# Side-chain swaps in a minibinder against ParE

The target is the plasmid stabilization system protein ParE from an unclassified Parabacteroides, or possibly one domain of it.

Target sequence: MARRIVWTQNANLTLKDTLLYFRKRNGNNKYSRQLYDKFNEILLLVAQSPTIGGQTEIDNVRYIIPHPDYMIFYQYDTRKITVLTLWDCRQDPNRLKTKNS

Starting binder: MDDDLSDDERLMQAFRRFLRRRARRYYRRYRRLAREASESGDPALDREYARFLSSDEGQAMLKLFRRFFPKEAEEAEQ

The 78-residue binder meets ParE with two helices. Helix 1 lays F15, F18 and L19 across a largely hydrophobic strand surface that includes the target's Y63, M71, F73 and W87. Helix 3 runs along the target loops bearing I65 to D69 and C89 to P93. All structures and outcomes here come from prediction, and no binding was measured.

## L11M

In the first trial, methionine replaces binder L11, which rests on target L84. With L11M introduced, predicted affinity holds steady. Methionine keeps the contact, suggesting that either nonpolar side chain serves, and the swap is not retained.

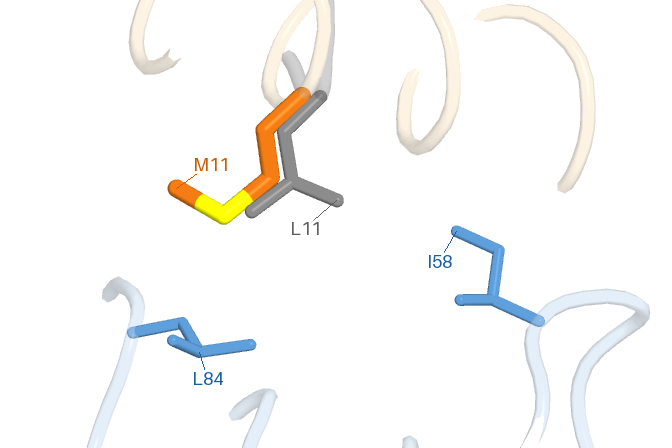
L11M beside target I58 and L84, with the old side chain gray, the new one orange and target residues blue. The close-ups each come from a single predicted structure, whose polar contacts are dashed; the text counts only contacts that most of the models share.

## K63L

Binder K63, salt-bridged to target D69, becomes leucine. The variant is a comparable predicted hit to the best design so far. Leucine leans on target C89 and R90, perhaps offsetting the lost charge pair. Lysine stays.

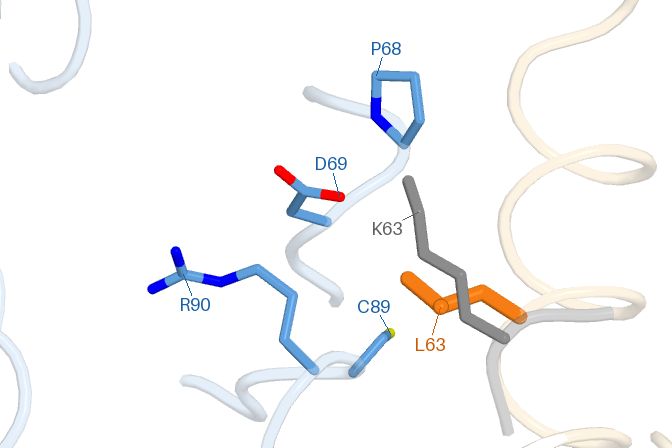
K63L with target P68, D69, C89 and R90.

## R67F

Binder R67 touches target P93 and hydrogen-bonds to the backbone of R90. The model suggests that R67F leaves affinity lower than before. The ring meets target Q91 but cannot donate that bond, and binder R16 loses its own bond to the P93 backbone. This loop seems to favor donors, and arginine stays.

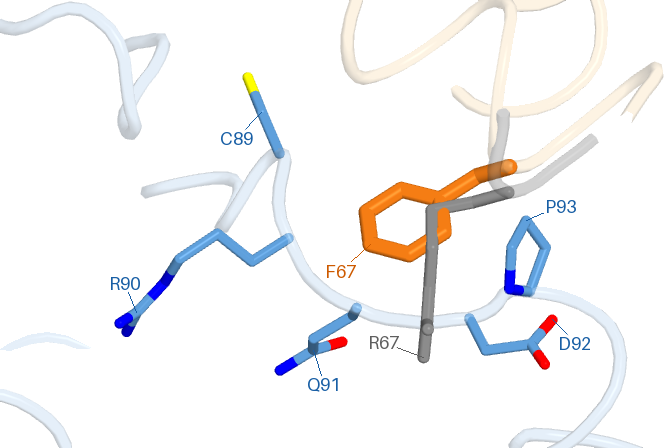
R67F with the target loop from C89 to P93.

## R21Y/L64Q

Binder R21 pairs with target E57, while binder L64 contacts target C89. Following R21Y/L64Q, the complex shows severely impaired predicted binding. The binder cannot be placed reliably, so this trial cannot separate the loss of a charge from the loss of a hydrophobic side chain. Both swaps are dropped.

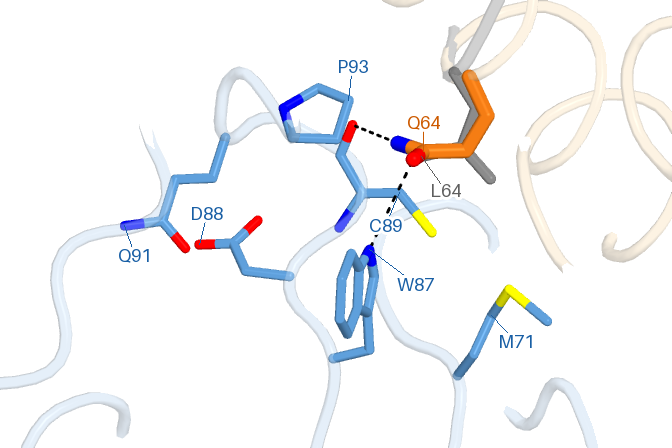
L64Q with target M71, W87, C89 and neighboring residues.

## L19W

Binder L19 nestles among target M71, F73 and W87. With L19W introduced, predicted affinity falls sharply. No dependable pose emerges, possibly because the indole is too large for the space, and leucine is kept.

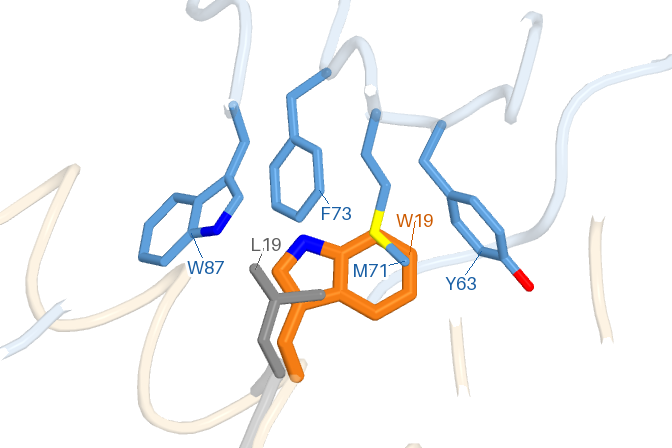
L19W with target Y63, M71, F73 and W87.

## E57D

Binder E57, which hydrogen-bonds to target Y63 and touches I65, becomes aspartate. This gives a weaker predicted hit than the best design so far. The I65 contact survives but the bond does not, probably because the shorter side chain lacks the reach. Glutamate remains.

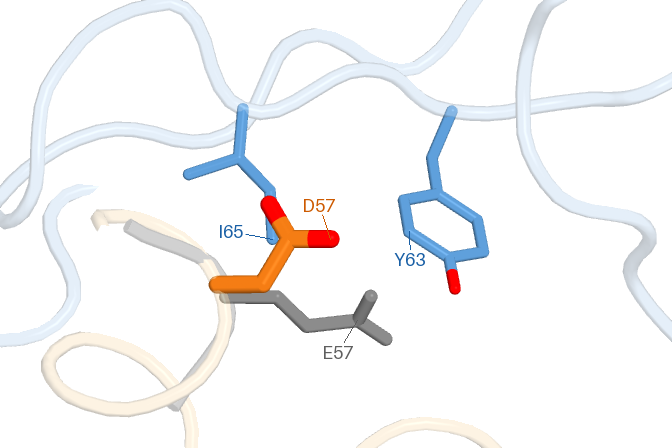
E57D with target Y63 and I65.

## R22F

Binder R22 also hydrogen-bonds to target Y63. The model suggests that R22F lowers affinity. Phenylalanine lies against the tyrosine, but ring packing apparently does not repay the lost polar bond, so the swap is discarded.

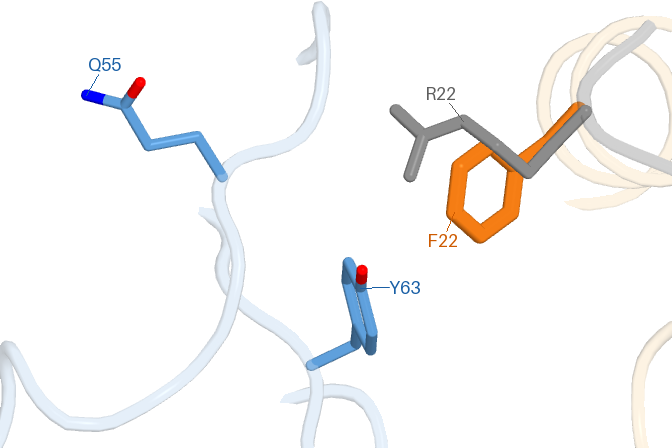
R22F with target Q55 and Y63.

## F15I

Binder F15 spans target V61, F73, L84, T85 and W87. Following F15I, the complex shows improved predicted binding. Isoleucine keeps only F73 and W87, while binder A14 gains target I58 and binder K63 gains target C89 and R90. The smaller side chain may let both helices settle more comfortably. F15I is carried forward in the new best design so far.

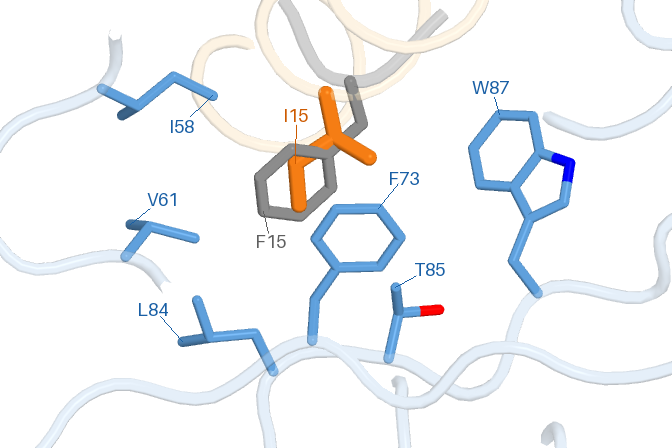
F15I with target I58, V61, F73, L84, T85 and W87.

## L64T

Threonine replaces binder L64, next to target C89. With L64T introduced, computed affinity is essentially unchanged. Threonine touches and hydrogen-bonds to target W87, which gains binder F68 but loses binder I15 and R16. These exchanges may cancel out, and leucine stays.

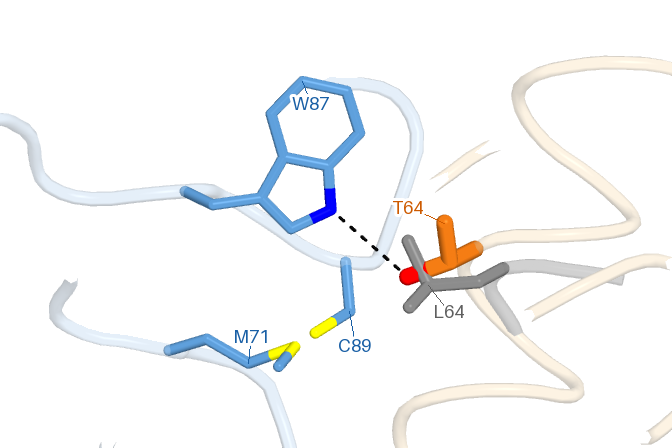
L64T with target M71, W87 and C89.

## L64F

The same binder leucine, resting on target C89, now becomes phenylalanine. The variant is a far weaker predicted hit and is set aside. The ring reaches target M71 and W87 as well as C89, while binder K63 loses target R90. The added contacts do not explain the decline, though crowding might.

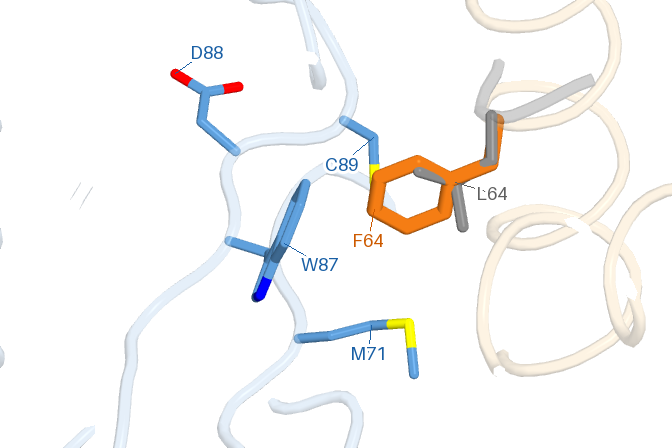
L64F with target M71, W87, D88 and C89.

## F18T/D56L

Binder F18 covers target T56, E57, Y63 and F73, and binder D56 touches target P68. The model suggests that F18T/D56L leaves affinity lower than before. Threonine keeps target T56 and bonds to the E57 backbone but gives up both aromatic partners, while leucine adds target H67. Lost ring packing is a plausible cause, although neither swap is isolated. Neither is kept.

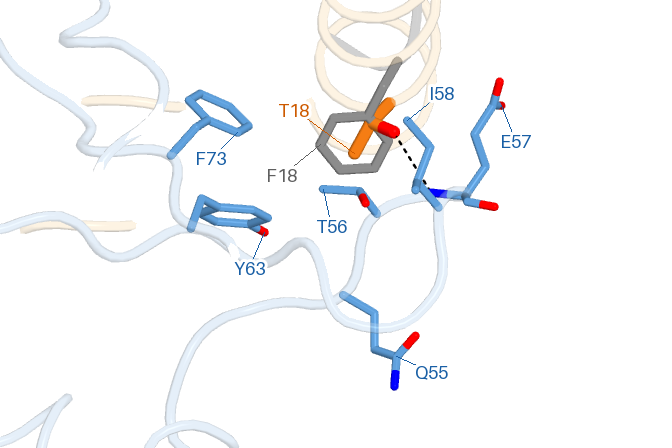
F18T with target Q55 to I58, Y63 and F73.

## A60M

Binder A60 sits against target I65. Following A60M, predicted binding is unchanged. Methionine extends to target D69, Y70, M71 and C89, but binder M61 loses M71 and binder K63 loses C89 and R90. It seems merely to take over its neighbors' work, and alanine remains.

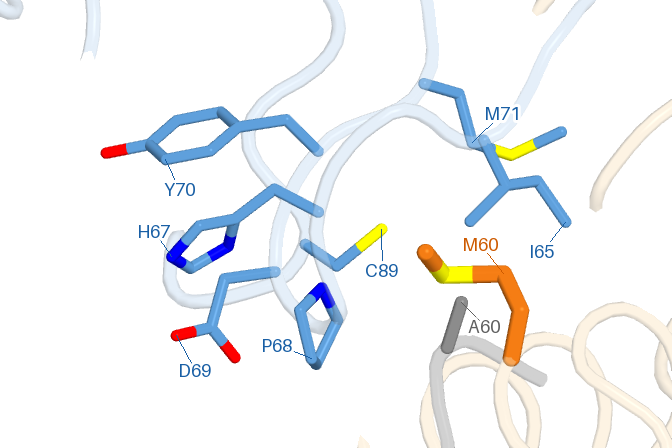
A60M with target I65, H67 to M71 and C89.

## L64T/K71R

This trial changes binder L64, beside target C89, and binder K71, which lies in helix 4 without a lasting target contact. With L64T/K71R introduced, predicted affinity holds steady. Threonine again bonds to target W87, and the new arginine finds no stable partner. Binder R67 gains backbone bonds to the target as binder R16 loses one, suggesting another even trade. The pair is not adopted.

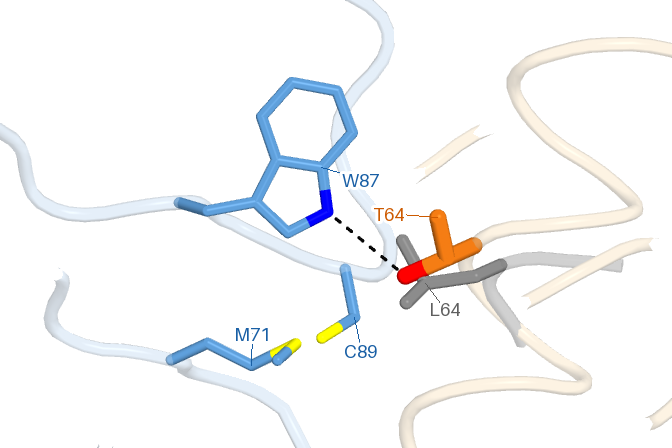
L64T with target M71, W87 and C89.

## R16Q/D56V

Binder R16 touches target W87 and hydrogen-bonds to N94 and the P93 backbone, while binder D56 meets target P68. The R16Q/D56V binder is a comparable predicted hit to the best design so far. Glutamine retains only W87, and valine adds target I65. Either the lost bonds matter little or the valine compensates. Neither swap goes forward.

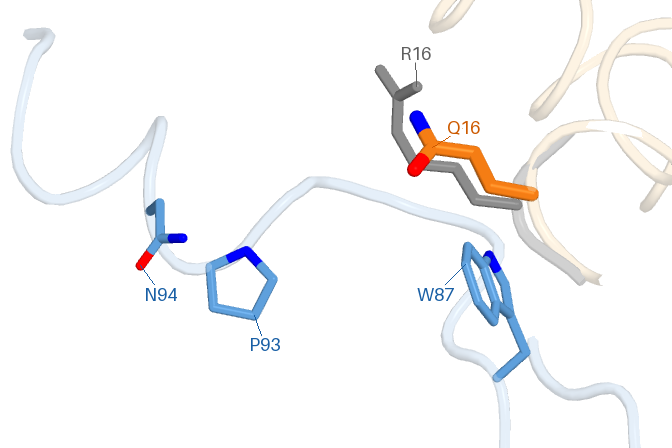
R16Q with target W87, P93 and N94.

## A14F/F18Y

Binder A14 touches target I58, and binder F18 lies across target T56, E57, Y63 and F73. The model suggests that A14F/F18Y leaves affinity far lower. The binder has no trustworthy placement. Bulk at position 14 or a buried hydroxyl at 18 could be responsible, and both swaps are dropped.

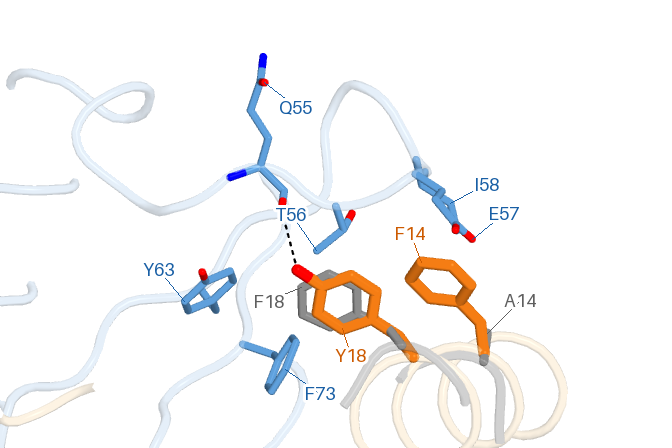
A14F/F18Y with target Q55 to I58, Y63 and F73.

## D56H/L62V

Binder D56 contacts target P68, whereas binder L62 has no persistent target partner. Following D56H/L62V, the complex shows improved predicted binding. Histidine fits against target I65, H67 and P68 and hydrogen-bonds to the I65 backbone, while valine stays off the interface. A ring that both packs and bonds may suit this loop, but an indirect contribution from L62V cannot be excluded. Both swaps join F15I in the best design so far.

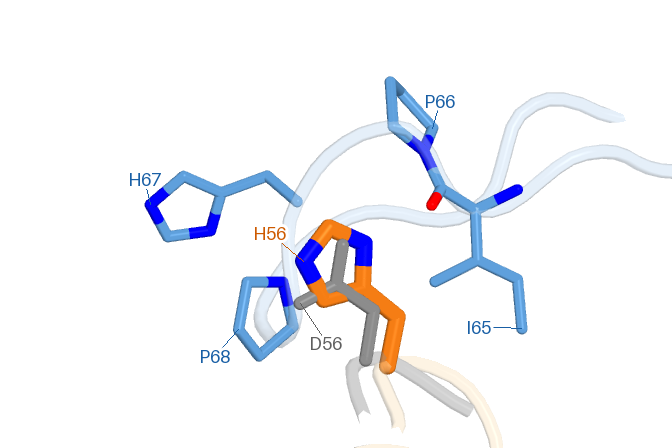
D56H with the target loop from I65 to P68.

## L19W

On this updated design, tryptophan again replaces binder L19 among target M71, F73 and W87. With L19W introduced, predicted affinity drops steeply. Tryptophan adds target Y63, but binder R22 and K63 lose bonds to the backbones of target Q55 and P68, respectively. Its bulk may push the helices out of position, so leucine stays.

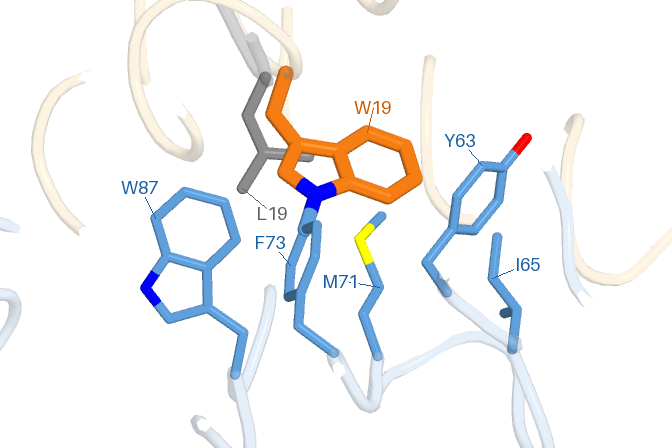
L19W with target Y63, I65, M71, F73 and W87.

## L64Q

Binder L64, against target C89, becomes glutamine with no accompanying swap. The variant is a much weaker predicted hit and is not kept. The C89 contact persists, but binder I15 loses target W87 and binder R22 loses its bond to the target Q55 backbone. Unlike compact threonine, the longer amide may be partly buried without a hydrogen-bond partner. This swap could therefore account for the R21Y/L64Q result, though the backgrounds differ.

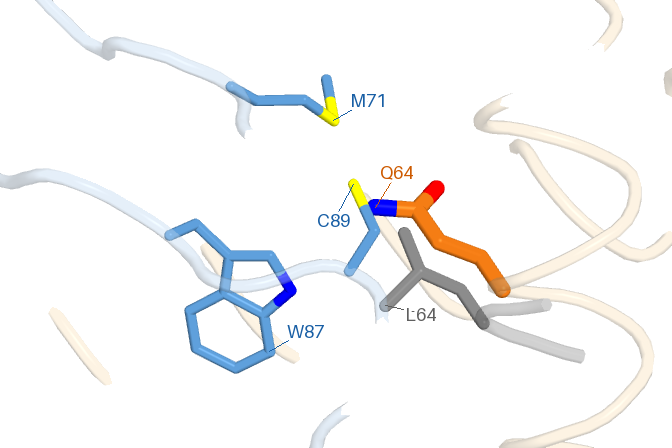
L64Q with target M71, W87 and C89.

## The resulting design and what ParE favors

The best design overall carries F15I/D56H/L62V. It is predicted to bind far better than the starting design, with a confidently modelled interface.

Final binder: MDDDLSDDERLMQAIRRFLRRRARRYYRRYRRLAREASESGDPALDREYARFLSSHEGQAMVKLFRRFFPKEAEEAEQ

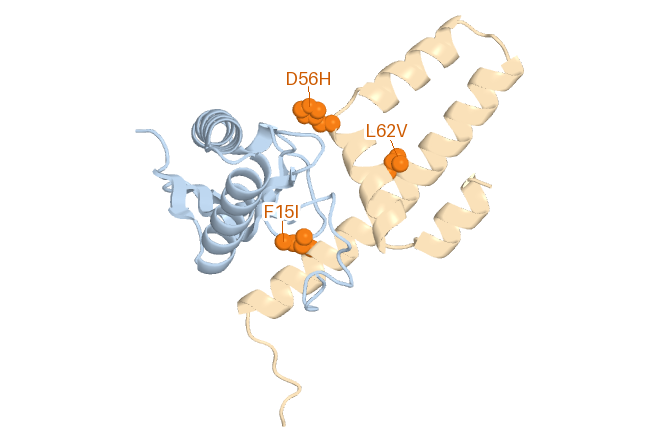
The final complex, with the target pale blue, the binder pale orange and side chains that differ from the start as orange spheres.

The predictions favor moderately sized hydrophobic side chains against target M71, F73 and W87: isoleucine at binder position 15 and leucine at 19. Binder position 64 accepts leucine or threonine. Phenylalanine at 18 and alanine at 14 appear worth keeping, although both were changed only in paired swaps.

Around this core, the predictions favor polar side chains long enough to make hydrogen bonds: binder R22 and E57 to target Y63, and binder R67 to the backbone of target R90. Histidine at binder position 56, accompanied by V62, suits the target loop from I65 to P68. Binder positions 11, 60 and 63 tolerate the alternatives tried.

The swaps to avoid, by these predictions, are tryptophan at binder position 19, phenylalanine or glutamine at 64, phenylalanine at 22 or 67, and aspartate at 57. On this surface, fit appears to matter more than added contacts.